A protein surface that mixes acidic side chains, lysines and small hydrophobic patches poses a double problem for an antibody. Charged groups give up favorable contacts with water when they are buried and need partners in return, while the nonpolar patches between them need a close fit. The target in this case was a cyanobacterial response regulator receiver domain protein, and the binder was an antibody Fv. All structures were computed, and every change in binding described here was a prediction rather than a measurement.

Target sequence: MEIPNRIMSILLVEDDEVDIMNVQRAFKKGNILNPLYIAANGLEALAMLRGTADQPPEVPNERRLILLDLNMPKMGGIEFLQKLRSDEKLRHIPVVILTTSNQDRDLVEAYNLNVAGYLLKPVDFVRFVELMATLNKYWSLSEMPR

Starting design: VH: EVQLVESGGGLIQPGGSLRLSCAASGLTVEYKYMSWVRQAPGKGLEWVSVIALGDRTFYADSVKGRFTISRDNSKNTLYLQMNSLRAEDTAVYYCAREKNHFDSWGQGTLVTVSS VL: DIQMTQSPSSLSASVGDRVTITCQASQDVEKYVNWYQQKPGKAPKLLIYDASKLQTGVPSRFSGSGSGTDFTFTISSLQPEDIATYYCQQDYDYPWTFGQGTRLEIK

Backbone model:
């Protein structure tokens, strides 16, 4: 029996109420049924991906996409991305930066951090659905990392 | 201005139950990490519980299974349901916002568990 | 659980003195240590976050430093209104934990 696609789990790393609501609205408007996990900072995001001493990982170890805002309290997006790319078990997870400006692109490139792309805020459901379709095709063709 | 006002404390017998409330103004509890922190008389601070984004909840080991943190977004209010109370639960209970650290605190409500 | 151990448990100092309180974490918490002041009968007040960052409205005589497991809180010139108990706290990993506190008195 062939299983053509696996369910992609999406981790939104964002602290701003309005930006979180915009992503949730995009999911509703686009009828996007993928599991959505939300972390307010990089430390919480890492805990959800790795688990803690007291709790298993909350985000399933399957196909995963991270939507990342760079401007967050505690552990910000650049520091989070650096830790993610240094972690043997996590470094392959595709990351899309949620951005309002080219300054975020310049910063990510200056740190030589690998990202899958950028989405302009506020998140539009059409562009988000196009991104999801592209990533689903990528995983279906290559059986690439989760 | 952020204000956090706790209520619901009082005297209760061991094994009893209380529900603490924290009414918030100047912030929206739905999209915040909101915590309860307690302080037994003459003792230090002890974190009790947090409700995080997506209504994820975490508890100190000393209260796991007995206490439940929750919020009512329509009333902008945080709750702590305390069951099976013990003498060692006697403390002032503070409501606190965590954005990155505990930067806003209420004045506290006293819970006394005594026969 | 990450244990936070403060030293000393109490101290007395004169107005104008430099006061130093230390806090040791039982494991690496990077920079994620905060310092609180609590006056009798009052809620705690945040002074320092992320080991060394001064909270808005806090006098500059308060400072913090450290990373990893060893952290220091300093009052550069003690004032009479600084009588309080001071707590360190880590928010690196759950459960978040406080040090046992340091009671500061004026001679």
């Amino acid at each position: 029996m062939e299983i053509p696609n696996r369910i992609m789990s999406i981790l939104l790393v964002e602290d701003d109420e309005v930006d979180i609501m915009n992503v949730q609205r995009a999911f509703k408007k686009g009828n996007i049924l993928n599991p959505l996990y939300i972390a307010a900072n990089g430390l919480e995001a890492l805990a959800m991906l790795r688990g803690t001493a007291d709790q298993p990982p909350e985000v399933p170890n399957e196909r995963r996409l991270i939507l990342l805002d760079l401007n967050m309290p505690k552990m910000g997006g650049i520091e989070f991305l650096q830790k993610l790319r240094s972690d043997e078990k996590l470094r392959h997870i595709p990351v899309v930066i949620l951005t309002t400006s080219n300054q975020d692109r310049d910063l990510v490139e200056a740190y030589n951090l690998n990202v899958a792309g950028y989405l302009l805020k506020p998140v539009d459901f059409v562009r988000f659905v196009e991104l999801m379709a592209t990533l689903n095709k990528y995983w279906s063709l290559s059986e690439m990392p989760r | 201005e952020v204000q956090l006002v706790e209520s619901g404390g009082g005297l209760i017998q061991p094994g009893g139950s209380l529900r603490l409330s924290c009414a918030a103004s100047g912030l929206t509890v739905e999209y915040k990490y909101m915590s309860w922190v307690r302080q037994a008389p003459g003792k230090g601070l002890e974190w009790v519980s947090v409700i995080a984004l997506g209504d994820r909840t975490f508890y100190a080991d000393s209260v796991k299974g007995r206490f439940t943190i929750s919020r009512d977004n329509s009333k902008n209010t945080l709750y702590l349901q305390m069951n099976s109370l013990r003498a060692e639960d006697t403390a002032v209970y503070y409501c606190a916002r965590e954005k990155n650290h505990f930067d806003s605190w209420g004045q506290g409500t006293l819970v006394t568990v005594s026969s | 659980d990450i244990q936070m151990t403060q030293s000393p448990s109490s101290l007395s100092a004169s107005v104008g003195d430099r006061v130093t309180i230390t806090c040791q974490a039982s494991q690496d918490v990077e920079k994620y240590v905060n310092w609180y002041q609590q006056k009798p009968g009052k809620a705690p007040k945040l002074l320092i976050y992320d080991a060394s960052k001064l909270q808005t409205g806090v006098p500059s005589r308060f400072s913090g430093s450290g990373s990893g497991t060893d952290f220091t809180f300093t009052i550069s010139s003690l004032q009479p209104e600084d009588i309080a108990t001071y707590y360190c706290q880590q928010d690196y990993d759950y459960p978040w934990t406080f040090g046992q506190g340091t009671r500061l008195e004026i001679k």

Numbering runs sequentially along each chain, without an antibody numbering scheme. Binder residues are marked VH or VL, and unmarked residues belong to the target.

In the starting model, CDR-H1 lay against the target helix carrying E17, I20 and M21, and CDR-H2 reached across I38, A40, E44, M48, Q55 and E58. CDR-H3 and the VL loops gathered around K74, with VL also meeting L43, E44, E79 and K83. Each candidate was made from the best design so far and compared with it.

Think of the first candidate, VL Y94F, as a predicted downgrade to binding. The tyrosine, in CDR-L3, had packed on the helical residue E44 and hydrogen-bonded to it. Phenylalanine, which lacks only the hydroxyl, lost both contacts and merely grazed D54. VH Y33 picked up a hydrogen bond to E44, apparently without making up the difference. The hydroxyl probably helped hold the ring against the glutamate, and the starting design was retained.

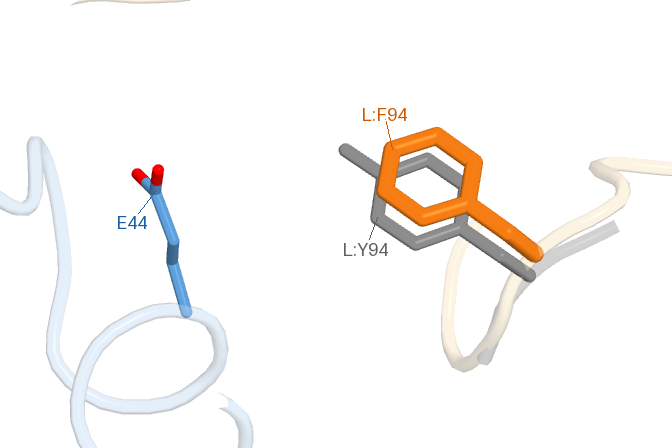
VL Y94F is shown near target E44, with the old side chain in gray, the new one in orange and target residues in blue. These views use one predicted model apiece and draw its polar contacts as dashes; the text goes by what most predictions agree on, which may be fewer bonds.

Given VL Y94E, the binder was expected to bind the target far worse. This candidate could not be placed on the target with confidence, so there were no new contacts to read. The likely difficulty was that an aromatic hydrogen-bond donor had become a carboxylate, which would repel that of E44.

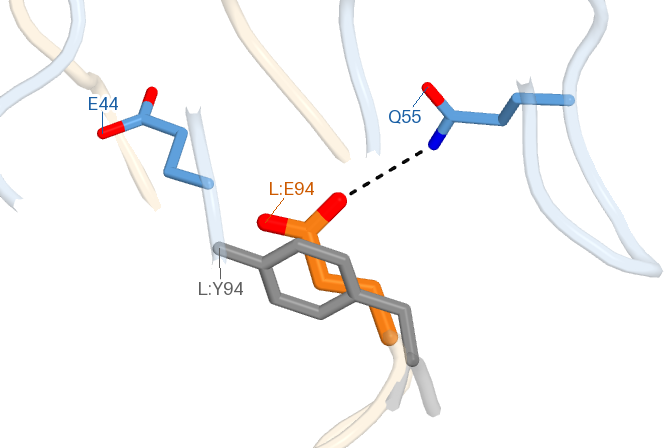
VL Y94E is shown with target E44 and Q55.

Taken together, VH Y33G and VL D93E gave a candidate predicted to bind about as tightly as the best design so far. Glycine gave up the packing of the CDR-H1 tyrosine on A40 and E44, and in CDR-L3 a faint touch on T52 disappeared. The salt bridge from VH E98 to K74 and the hydrogen bond from VL Y94 to E44 were also lost. In exchange, VH N100 packed on N41, and VH D61 no longer sat close to the like charge of D54. Gains and losses may have cancelled, although the contacts did not clearly explain so small an effect. Neither mutation was kept.

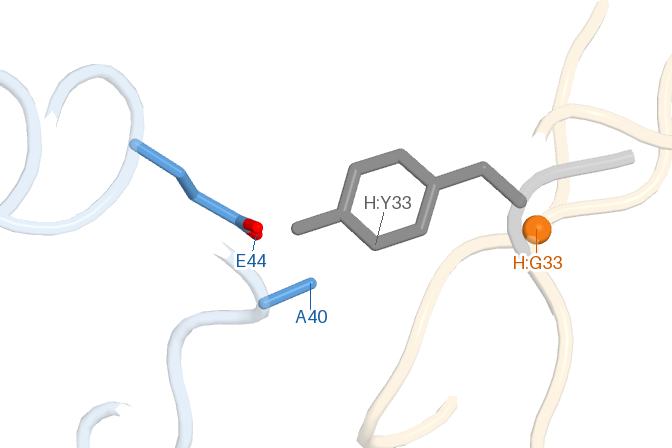
VH Y33G is shown with target A40 and E44.

In the double mutant VH Y33D with VL Y32R, predicted binding was greatly diminished. No reliable pose emerged. The aspartate replaced a ring that had rested on A40 and E44, plausibly bringing two acids together. The arginine replaced a CDR-L1 tyrosine that had packed on L43 and K74 and hydrogen-bonded to E79, and its charge might have clashed with K74. Either mutation could have been responsible.

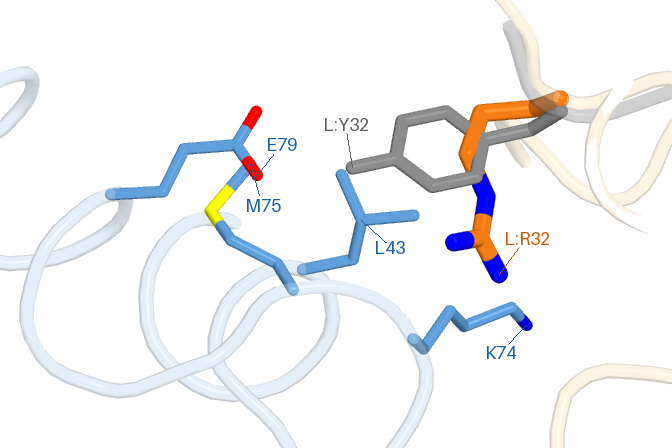
VL Y32R, laid onto the earlier design's pose, is shown with target L43, K74, M75 and E79.

Next VH R56T was examined, and modelled binding was sharply reduced by it. This CDR-H2 arginine had formed salt bridges with E44 and E58 while packing on M48 and E58. Arginine suits such a spot because its long chain can lie along a methionine while its guanidinium group engages neighboring carboxylates. Short, neutral threonine could presumably do neither job, and the complex could no longer be modelled with confidence.

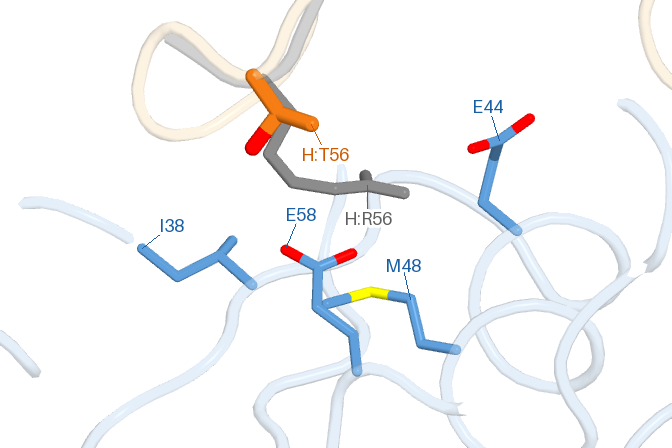
VH R56T, laid onto the earlier design's pose, is shown with target I38, E44, M48 and E58.

Think of VH K32Q with VL Y94T as a downgrade to computed binding. The CDR-H1 lysine had formed a salt bridge with E17, which neutral glutamine only brushed. Threonine retained a hydroxyl but made no lasting contact, probably because it was too short to reach E44. VH Y33 again hydrogen-bonded to E44, and the close approach of VH D61 to D54 was relieved, but these changes seemed insufficient. The loss could not be apportioned between the mutations.

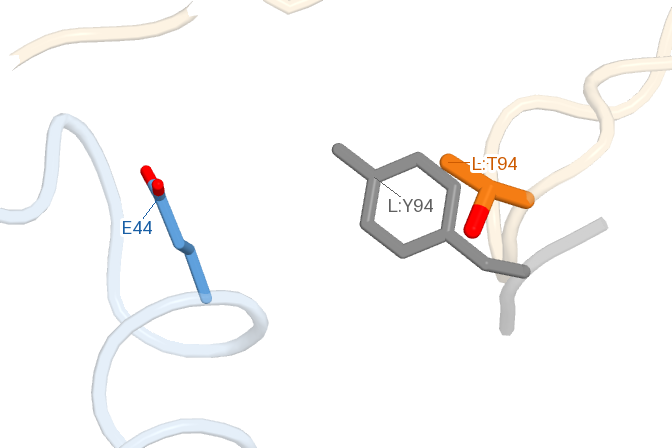
VL Y94T is shown with target E44.

If the binder carried VH K32D alone, it was predicted to bind far worse, and its position on the target became uncertain. The mutation removed the salt bridge and set a negative charge where it would face E17. Since the glutamine candidate had still held a pose, repulsion probably added to the cost of losing the ion pair.

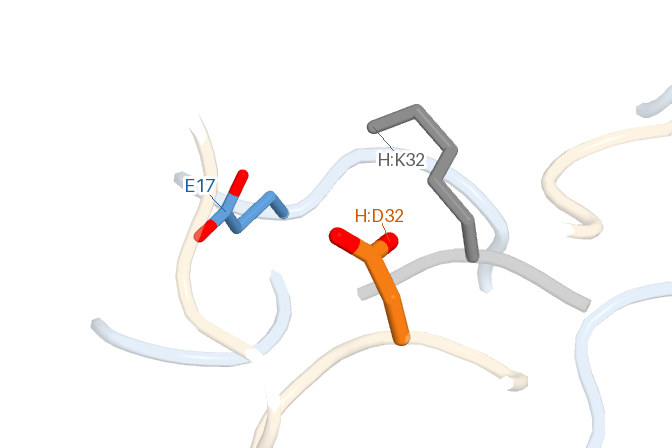
VH K32D is shown with target E17.

Taken alone, VL Y32M gave a candidate expected to bind much less tightly than the best design so far. No dependable pose was found. Methionine is hydrophobic, but it offers neither a flat ring to lay against L43 and K74 nor a hydroxyl for E79. As this mutation introduced no charge, the result suggested that the tyrosine itself mattered.

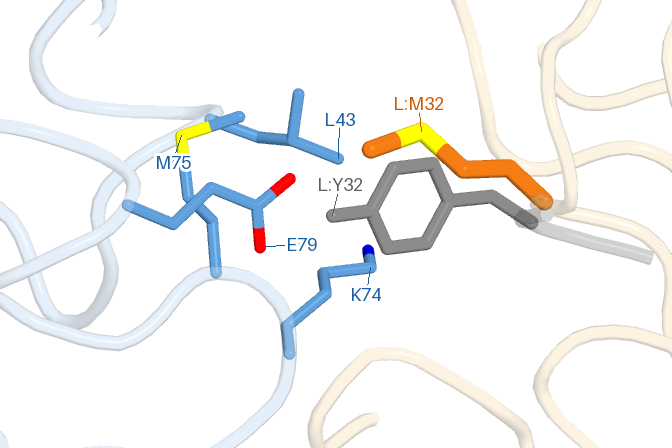
VL Y32M, laid onto the earlier design's pose, is shown with target L43, K74, M75 and E79.

In the mutant VH F58H, predicted binding was enhanced. The CDR-H2 phenylalanine had simply packed on Q55, in a target loop. Histidine preserved that packing and added hydrogen bonds to D54 and Q55, while neighboring VH T57 gained a backbone hydrogen bond to Q55. A ring with nitrogens able to donate and accept hydrogen bonds appeared to suit this polar loop better than a hydrocarbon ring. This candidate became the best design so far, and VH H58 was carried forward.

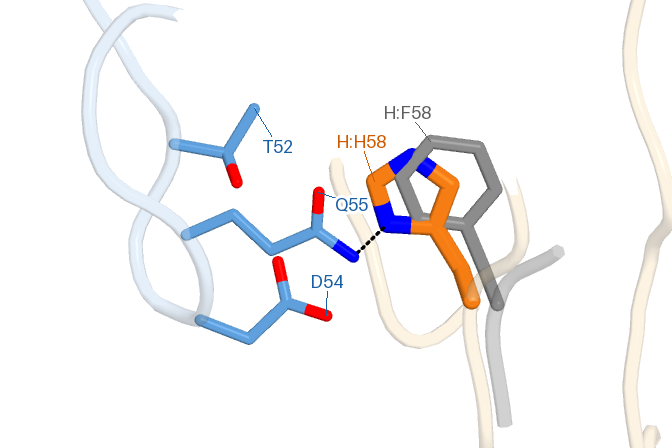
VH F58H is shown with target T52, D54 and Q55.

VH Y33F was then examined with VL D91K, and computed binding was severely diminished by the pair. The model gave no trustworthy placement. In CDR-L3, the aspartate had held K74 through packing, a salt bridge and a backbone hydrogen bond, so the mutation would set lysine against lysine. That reversal was the likelier cause, since an earlier candidate had tolerated losing the whole VH Y33 side chain, but neither mutation was tested alone.

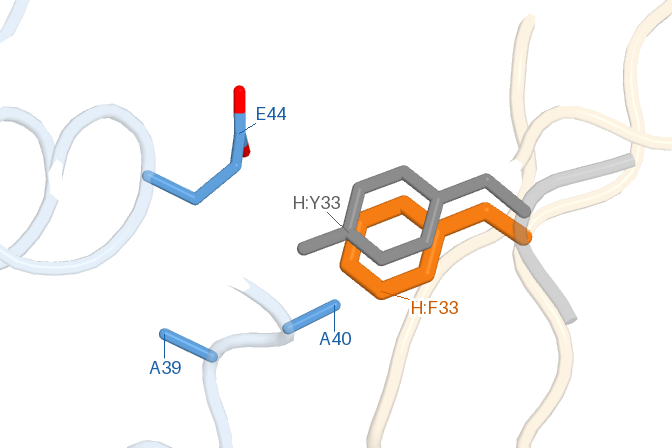
VH Y33F, laid onto the earlier design's pose, is shown with target A39, A40 and E44.

Think of VH Y31S with VL Y94L as a large predicted downgrade. In the best design so far, the CDR-H1 tyrosine covered E17, I20 and M21 and hydrogen-bonded to Q24. Serine was probably too small to span that helical face, and leucine had no polar group to offer E44. With no credible pose and both tyrosines gone, their separate contributions remained unknown.

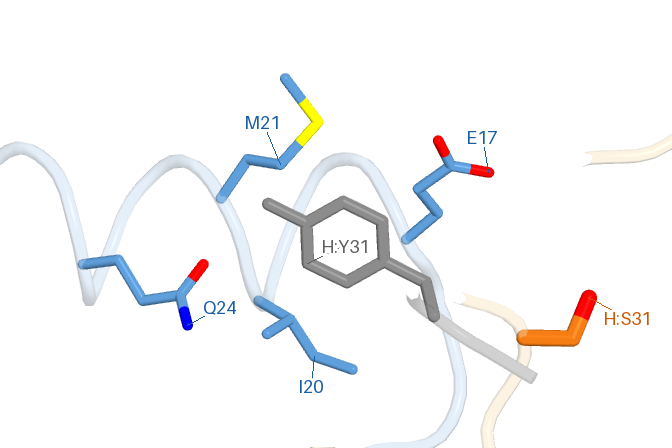
VH Y31S, laid onto the earlier design's pose, is shown with target E17, I20, M21 and Q24.

Given VH R56Y and VL Y94N, the binder was expected to bind far worse, and its pose was again unresolved. The arginine had by now added a hydrogen bond to the backbone of I38. Tyrosine offered bulk but no charge for E44 and E58, and asparagine lacked the reach and ring of VL Y94. Both mutations removed partners of E44, which may have compounded the loss.

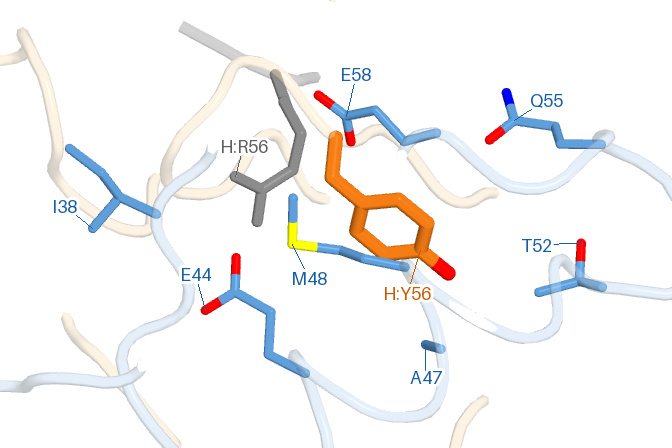
VH R56Y is shown with target I38, E44, A47, M48, T52, Q55 and E58.

Taken together, VH T57I and VH H58F gave a candidate predicted to bind less tightly than the best design so far. The restored phenylalanine made only glancing contact with Q55, and the hydrogen bonds to D54 and Q55 vanished. The backbone bond from VH position 57 went too, as did a more distant hydrogen bond between VH T28 and E17. The result agreed with a preference for histidine at VH position 58, although the isoleucine may have contributed.

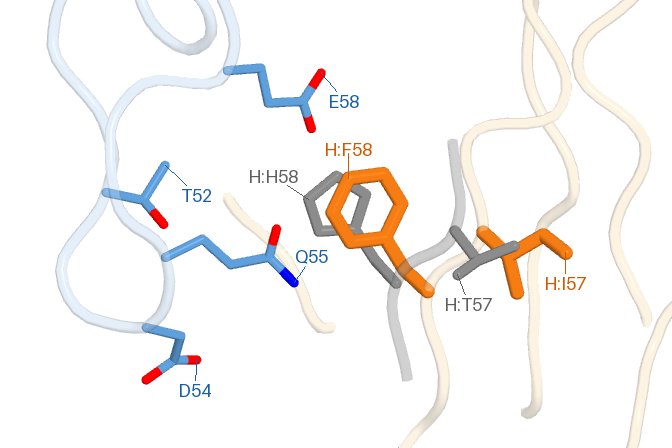
VH H58F and VH T57I are shown with target T52, D54, Q55 and E58.

In the double mutant VH T28V with VH Y59L, modelled binding was essentially preserved. Valine, similar in shape to the CDR-H1 threonine but lacking its hydroxyl, lost the hydrogen bond to E17. In CDR-H2, leucine skimmed D54 just as tyrosine had. The lost bond seemed to be worth little, perhaps because VH K32 already paired with E17. These mutations were not carried forward.

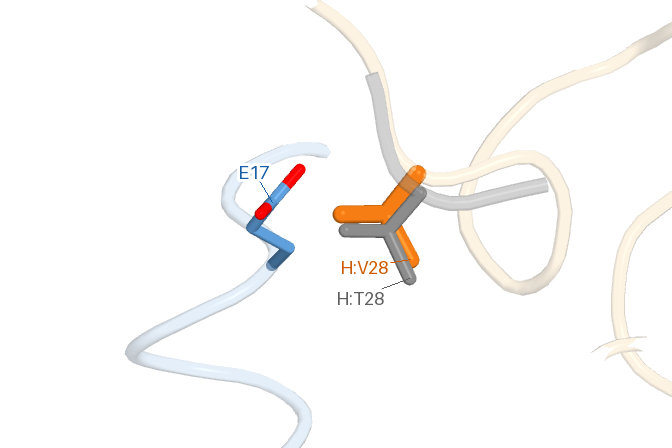
VH T28V is shown with target E17.

VL K31R was examined alongside VL D93S, and predicted binding was enhanced by the combination. The CDR-L1 lysine had hardly engaged K74 or E79, whereas arginine formed a salt bridge with E79 and a hydrogen bond to the backbone of K74. Its broad guanidinium group was plausibly better able to span the two. Serine gave up only fleeting contacts with T52 and A53, and it removed a negative charge near an acidic surface. The new contacts pointed to the arginine, but its effect was not isolated. Both mutations were kept.

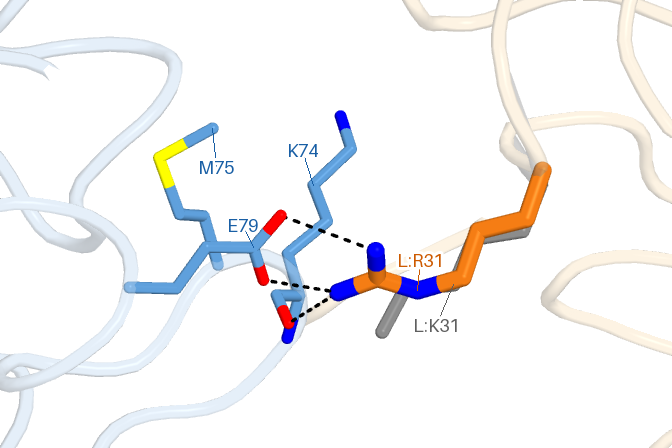
VL K31R is shown with target K74, M75 and E79.

That candidate was the best design overall, carrying VH F58H, VL K31R and VL D93S, and it was predicted to bind better than the starting design. Its interface was modelled with moderate confidence. VH H58 still packed on Q55 but no longer showed its hydrogen bonds, and the bond from VL Y32 to E79 was also absent, so these particular contacts were uncertain.

Final design: VH: EVQLVESGGGLIQPGGSLRLSCAASGLTVEYKYMSWVRQAPGKGLEWVSVIALGDRTHYADSVKGRFTISRDNSKNTLYLQMNSLRAEDTAVYYCAREKNHFDSWGQGTLVTVSS VL: DIQMTQSPSSLSASVGDRVTITCQASQDVERYVNWYQQKPGKAPKLLIYDASKLQTGVPSRFSGSGSGTDFTFTISSLQPEDIATYYCQQDYSYPWTFGQGTRLEIK

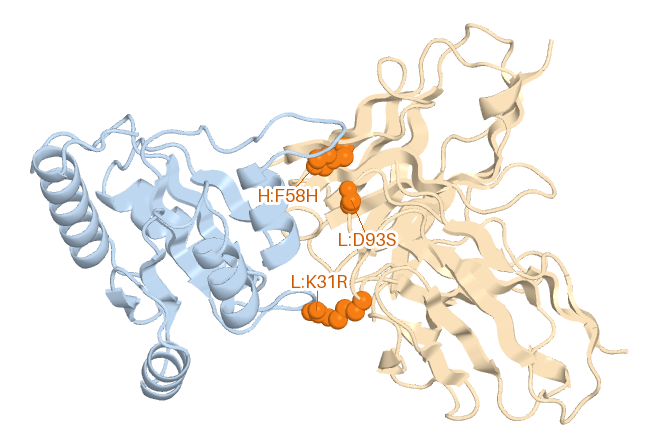
The whole final complex is shown with the target in pale blue, the binder in pale orange and the side chains that differ from the start as orange spheres.

Overall, the predictions favored matching each part of this target with the right charge and enough reach. The clearest preferences were for arginine at VH 56 between E44 and E58, lysine at VH 32 beside E17, tyrosine at VL 32 against L43 and K74, tyrosine at VL 94 against E44, and histidine at VH 58 against the loop carrying Q55. Paired mutations gave more tentative support to tyrosine at VH 31 over I20 and M21, aspartate at VL 91 facing K74, and arginine at VL 31 reaching E79, accompanied by serine at VL 93. VH 28 and VH 59 appeared permissive, as did VH 33 toward glycine. The changes to avoid were acids facing E17 or E44, probably bases facing the side chain of K74, and smaller or less polar replacements for side chains that both packed and made polar contacts at the heart of the site.